# Editing a minibinder against a YlbF family regulator

The target was a YlbF family regulator from a Bacillota bacterium.

Target sequence: MDVREKARDLASALQNSAEYQRLINARKAIDEHQAAKIMLRDFRNKQLNLQKQQMEGKPITETQAEEMRKLYEIVSVNPYIRELIEAEFAFGGLMMEIQEIIGEALSIEEDNLEDEDDEPKIEQPSKKLWTPGN

Starting binder: PSEIAEARLLLFLAMSTDDEEEKEELMEELEEAAGENEDVRRFVKRFKRRKKKKKKGNSGFFARFFMNFFFSFFEADEQ

In silico complex, binder last:
Amino acid sequence: MDVREKARDLASALQNSAEYQRLINARKAIDEHQAAKIMLRDFRNKQLNLQKQQMEGKPITETQAEEMRKLYEIVSVNPYIRELIEAEFAFGGLMMEIQEIIGEALSIEEDNLEDEDDEPKIEQPSKKLWTPGN
Amino acid sequence: PSEIAEARLLLFLAMSTDDEEEKEELMEELEEAAGENEDVRRFVKRFKRRKKKKKKGNSGFFARFFMNFFFSFFEADEQ
Repeated sequence: MDVREKARDLASALQNSAEYQRLINARKAIDEHQAAKIMLRDFRNKQLNLQKQQMEGKPITETQAEEMRKLYEIVSVNPYIRELIEAEFAFGGLMMEIQEIIGEALSIEEDNLEDEDDEPKIEQPSKKLWTPGN
Repeated sequence: PSEIAEARLLLFLAMSTDDEEEKEELMEELEEAAGENEDVRRFVKRFKRRKKKKKKGNSGFFARFFMNFFFSFFEADEQ
């Protein structure tokens, strides 16, 4: 019934999911492997600089793109980094599935756009408000 | 091996551009790069489905939140 209580239940289920555990284990393995950790750090620093540049409206140059491609080729040889990337795709897929479930439930609200009542087909228990003051 | 890293790069570029034509081209390249990896295939399939159901209010908010979360995992490893 309480939205926040259900959100905590979802968070707990996510923590126990195979996808999340795979992601956490991949990060731990990198953290315990110094060569992979250093390689990932260098990769992240270069990627972050490009993100900043794009957010400032400056296009990525051909030289920068070639440097990034070379870096991706180097990091992709590392099995720890490959496992991390795979785990990220798996967890990202799970998160998108969850978002689809929520979005489908809320699409009825989006279609109505609150033209009529606050929420279509909601229970308006006189605004009994099962949250504040309970 | 290089295909998983290429997929990661293509996703990053697709999320970084405001040009819808460029984004579509990058998504097609991402789909090709994903061909061998089941985890990447499932991700791309869902990601494409979200683009087709583009709704400014709801899906735009969660998509942006999700992608920032996804990229945060890479950046959080710096520490």

All structures and changes in binding described here were predicted, not measured.

Round 1. Phe43→Met + Glu78→Gln ranked worse than the starting design. The edits lay in the binder's third and fourth helices, but neither design could be placed reliably on the target, so contacts offered no explanation.

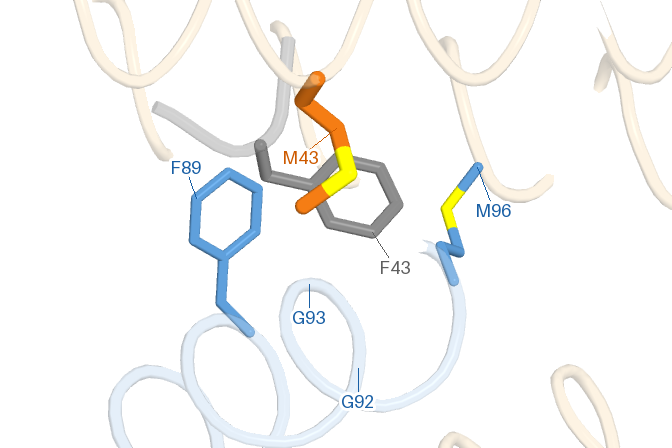
Phe43→Met near target Phe89, Gly92, Gly93 and Met96, with the old side chain gray, the new one orange and target residues blue. These views use one predicted model apiece and draw its polar contacts as dashes; the text follows the consensus of the predictions, so the two can differ.

Round 2. Glu78→Gln alone scored about level with the start, and the placement stayed uncertain. This suggested that losing the aromatic ring of binder Phe43 had caused the previous setback.

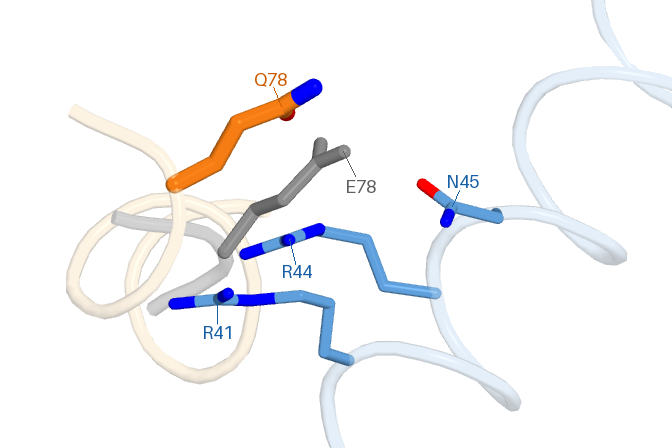
Glu78→Gln with target Arg41, Arg44 and Asn45.

Round 3. Ser2→Thr left the ranking essentially unchanged and was not kept. The threonine, in the binder's opening loop, rested against target Glu73 without evident benefit.

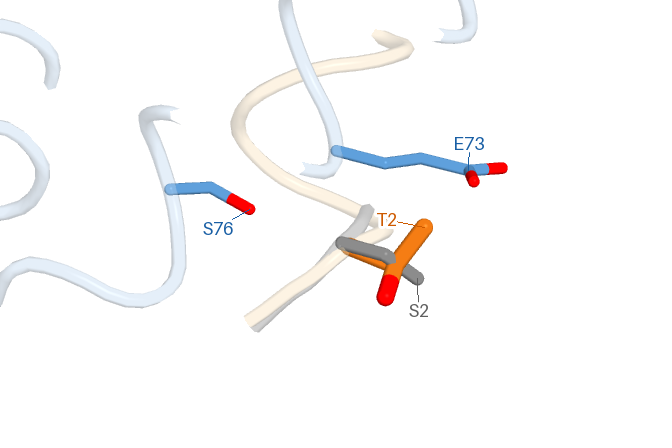
Ser2→Thr with target Glu73 and Ser76.

Round 4. Phe12→Tyr + Ser16→Ala had a roughly neutral predicted effect, so the start remained the running best. On the binder's first helix, the tyrosine lay against target Gln51 and hydrogen-bonded to its backbone, while the alanine only grazed target Gln54.

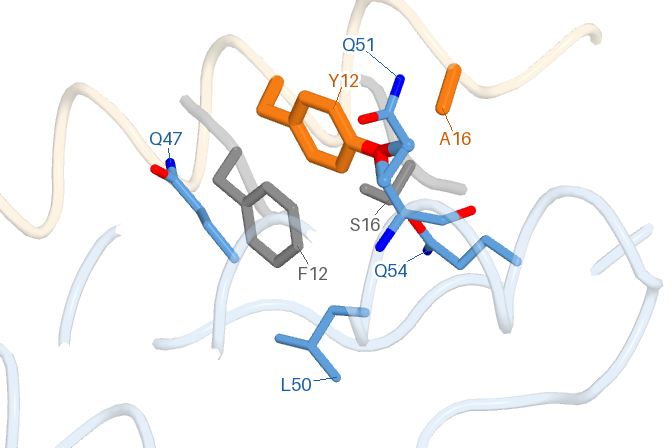
Phe12→Tyr + Ser16→Ala with target Gln47, Leu50, Gln51 and Gln54.

Round 5. Ser16→Leu + Phe43→His + Arg46→Gly + Arg50→Tyr scored below the start. No dependable binding mode emerged. Replacing binder Phe43 again may have hurt, as may putting a flexible glycine within the third helix.

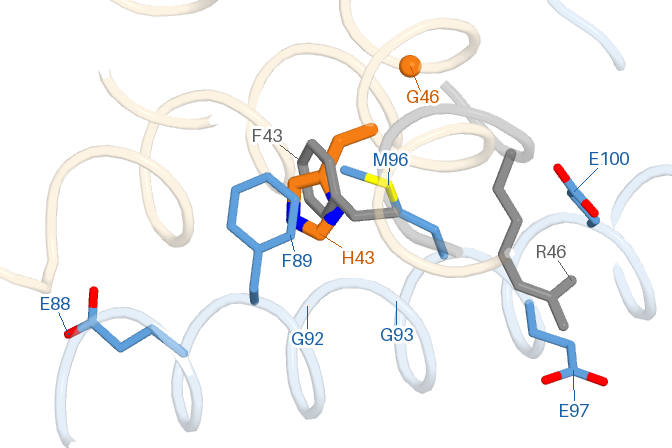
Phe43→His + Arg46→Gly with target Phe89, Met96, Glu97 and Glu100.

Round 6. Arg8→Ser + Leu9→Phe ranked better and became the running best. The first helix now had a defined seat: binder Ser8 met target Tyr72 and Phe89, and binder Phe9 lay against target Ala65, Met68, Arg69 and Tyr72. Shedding a long charged side chain and adding a ring plausibly suited this largely nonpolar surface, though neither edit was tested alone.

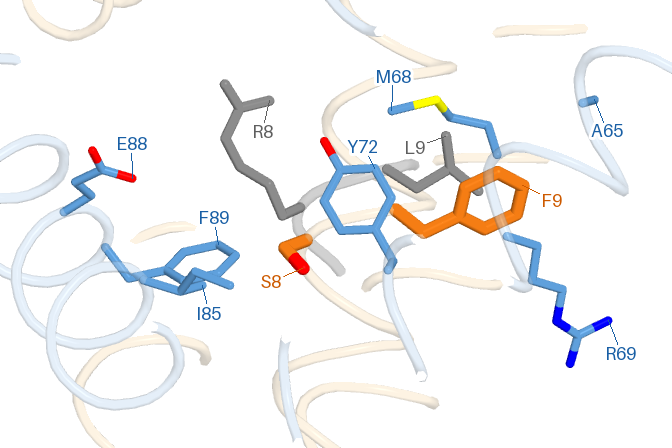
Arg8→Ser + Leu9→Phe with target Ala65, Met68, Arg69, Tyr72 and Phe89.

Round 7. Phe73→Leu + Glu78→Leu scored above the running best and was kept. In the fourth helix, binder residue 73 moved from target Leu23 to Phe91 and made a backbone hydrogen bond to target Arg27. Binder Glu78 had lacked a stable partner, whereas leucine packed against target Arg41, Arg44 and Asn45, probably using their side-chain carbons. The binder also shifted, gaining a hydrogen bond to target Glu86 and a salt bridge to target Glu100, so the benefit may not have been local.

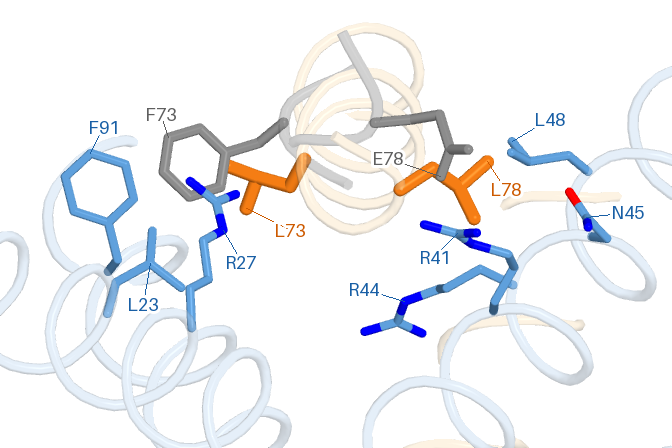
Phe73→Leu + Glu78→Leu with target Leu23, Arg27, Arg41, Arg44, Asn45 and Phe91.

Round 8. For Ala5→Leu + Phe12→Val + Glu25→Arg + Lys51→Met, the predicted effect was positive, and all four were carried forward. Binder Ala5 had touched target Glu73; as the pose shifted, leucine reached a mostly hydrophobic pocket of target Phe43, Tyr72, Val75, Ser76, Ile81 and Ile85. The smaller binder Val12 kept target Gln47 but exchanged Leu50 and Tyr72 for Gln51. Binder residues 25 and 51 made no lasting contact. Filling the pocket seemed the likeliest contribution, but was not isolated.

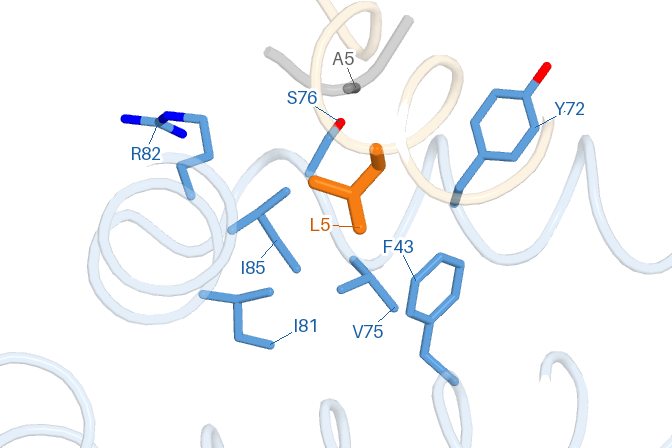
Ala5→Leu with target Phe43, Tyr72, Val75, Ile81 and Ile85.

Round 9. Phe74→Met ranked better and was retained. In the fourth helix, methionine still touched target Arg44 and Leu48 but gave up the ring's contacts with Gln47 and Glu88. A slimmer, flexible side chain may have fitted these partly polar surroundings more easily; the contacts alone did not explain the gain.

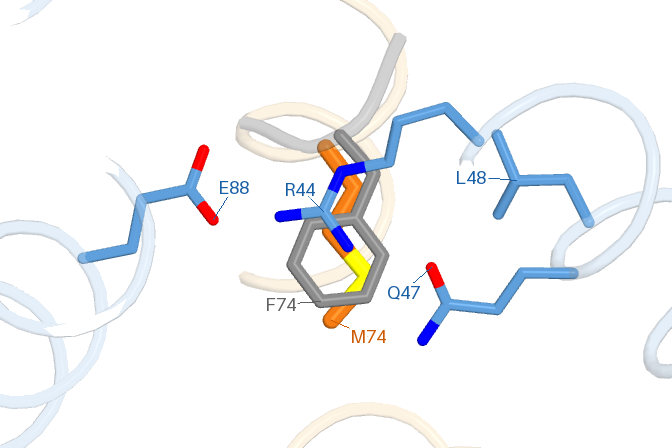
Phe74→Met with target Arg44, Gln47, Leu48 and Glu88.

Round 10. Glu3→Asp + Leu5→Trp + Arg49→Met + Phe62→Leu scored below the running best. Tryptophan lost target Ile85 and reached Pro132, perhaps being too bulky for the pocket. Methionine removed binder Arg49's salt bridge to target Glu100, and binder residue 62 lost its backbone hydrogen bond to target Gln99. Any of these could have mattered; binder residue 3 had no regular partner in either form.

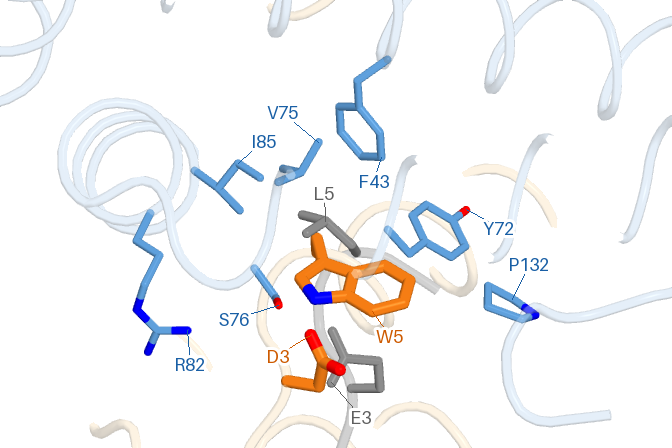
Leu5→Trp + Glu3→Asp with target Phe43, Tyr72, Ile85 and Pro132.

Round 11. Ile4→Pro + Leu26→Tyr had a positive predicted effect, and both edits stayed. Proline kept isoleucine's contacts with target Ile85 and Glu86, while the tyrosine, on the second helix, merely brushed target Gln54 and Ile60. Binder Leu5 gained contact with target Arg82, and binder Ser8 with target Phe89. Proline often suits the beginning of a helix and may have steadied this one.

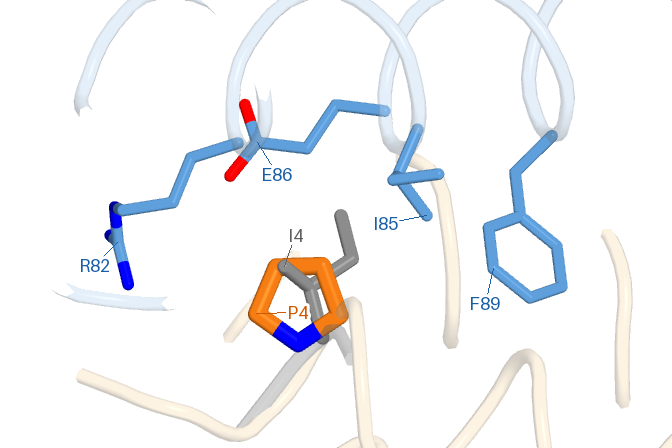
Ile4→Pro with target Arg82, Ile85, Glu86 and Phe89.

Round 12. Phe69→Met ranked worse. The ring, on the fourth helix, had spanned target Phe91 and Met95, but methionine held only Met95. The exchange that had helped at binder position 74 apparently cost useful aromatic packing here.

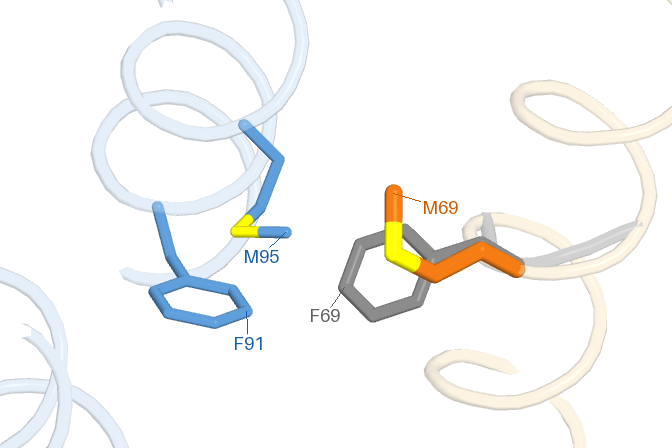
Phe69→Met with target Phe91 and Met95.

Round 13. Pro1→Ser made no appreciable difference to the ranking and was dropped. Neither residue at the binder's tip engaged the target consistently.

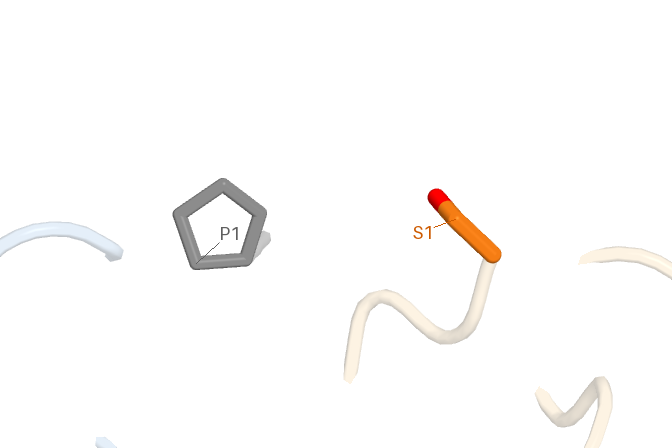
Pro1→Ser, with the old binder overlaid on the new pose and no target residue near enough to draw.

Round 14. Ser16→Gly + Val40→Met + Arg50→Leu + Phe70→Ile scored above the running best and replaced it. Glycine gave up a hydrogen bond to target Gln54, and methionine kept valine's contact with target Phe89. Leucine stayed on target Met96 without arginine's hydrogen bonds, and isoleucine lost the ring's contact with target Gly92. These local changes did not explain the gain. It may have arisen elsewhere, as binder Ser2 formed hydrogen bonds to target Arg82 and Glu86, and binder Asp39 was no longer close to the like-charged target Glu86.

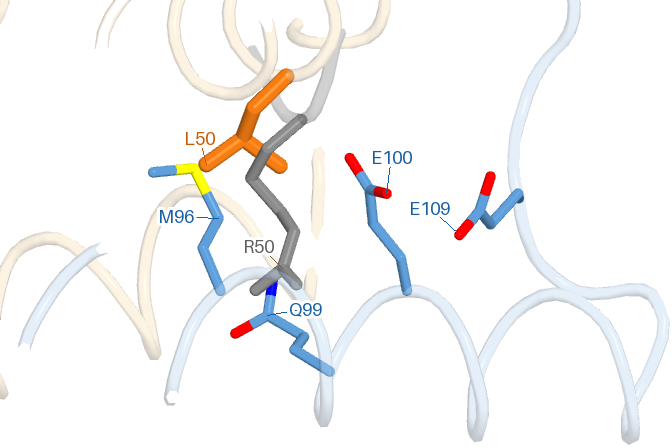
Arg50→Leu with target Met96, Gln99, Glu100 and Glu109.

Round 15. The predicted effect of Phe43→Leu + Lys53→Tyr + Phe62→Leu + Arg64→Trp was negative. Binder residues 43 and 47 both lost target Met96, suggesting poorer coverage of that nonpolar side chain. Tyrosine traded lysine's contacts with the acidic target Glu109 and Glu110 for a hydrogen bond to the backbone of target Asn112. Binder Leu62 exchanged target Gly103 for Glu109, and binder Trp64 found no steady partner. A salt bridge from binder Asp77 to target Arg27 also disappeared, leaving several possible causes.

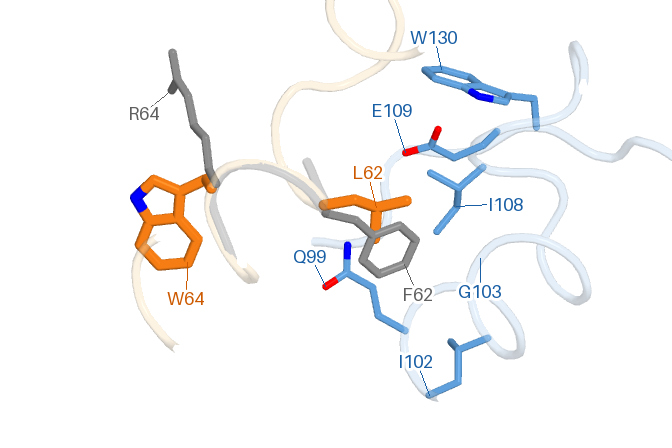
Phe62→Leu + Arg64→Trp with target Gln99, Gly103, Ile108 and Glu109.

Round 16. Glu6→Met + Asp77→Asn ranked far worse. Binder Asp77 had formed salt bridges with target Arg27 and Arg44, despite the nearby negative charge of target Glu88. Neutral asparagine instead hydrogen-bonded to target Arg27 and Glu88. Methionine kept target Tyr72 and added Pro132, while the binder shifted and its Leu5 lost target Ile81 and Arg82. Losing the salt bridges was the most plausible cause, although the edits were not separated.

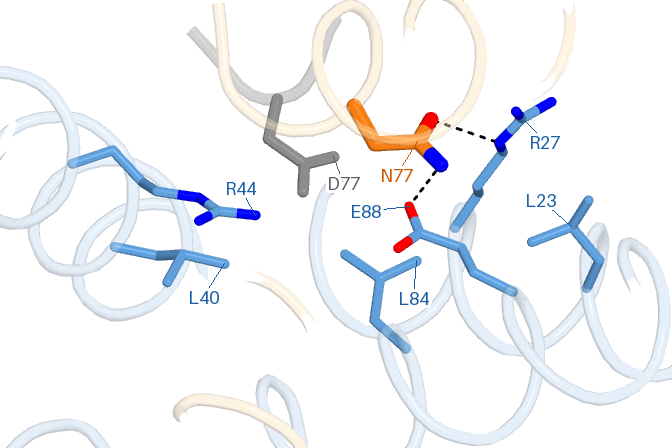
Asp77→Asn with target Arg27, Leu40, Arg44, Leu84 and Glu88.

The best design overall came from round 14 and carried the edits of rounds 6, 7, 8, 9, 11 and 14. It ranked far better than the start, with a confidently predicted interface.

Final binder: PSEPLEASFLLVLAMGTDDEEEKERYMEELEEAAGENEDMRRFVKRFKRLMKKKKKGNSGFFARFFMNFIFSLMEADLQ

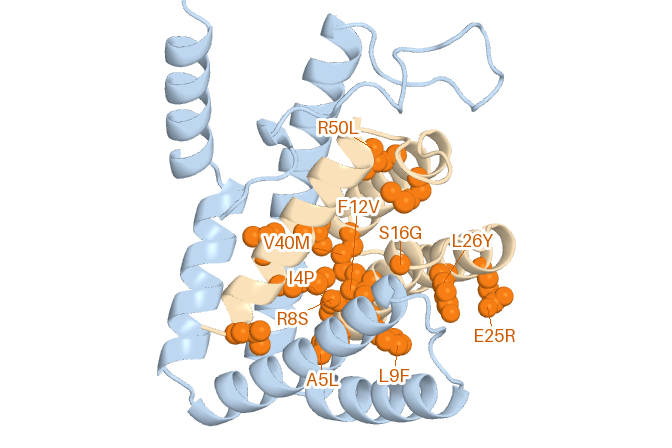
The final complex, with the target pale blue, the binder pale orange and side chains that differ from the start as orange spheres.

The predictions favored nonpolar packing from three binder helices, supported by complementary charges. On the first helix, this meant a medium-sized aliphatic Leu5 in the pocket around target Phe43, Val75 and Ile85, an aromatic Phe9 against target Met68 and Tyr72, and compact residues at binder positions 4, 8 and 12. On the third, binder Phe43 covered the target surface from Phe89 to Met96, while binder Arg46 and Arg49 paired with the acidic patch at target Glu97 and Glu100.

On the binder's fourth helix, the favored combination was rings at 62 and 69, leucines at 73 and 78, a flexible methionine at 74, and a negative charge at 77 facing target Arg27 and Arg44. The predictions argued against methionine at binder position 69 and, less certainly because those edits came in groups, against tryptophan at 5, replacing phenylalanine at 43 or 62, and removing the charge at 49 or 77.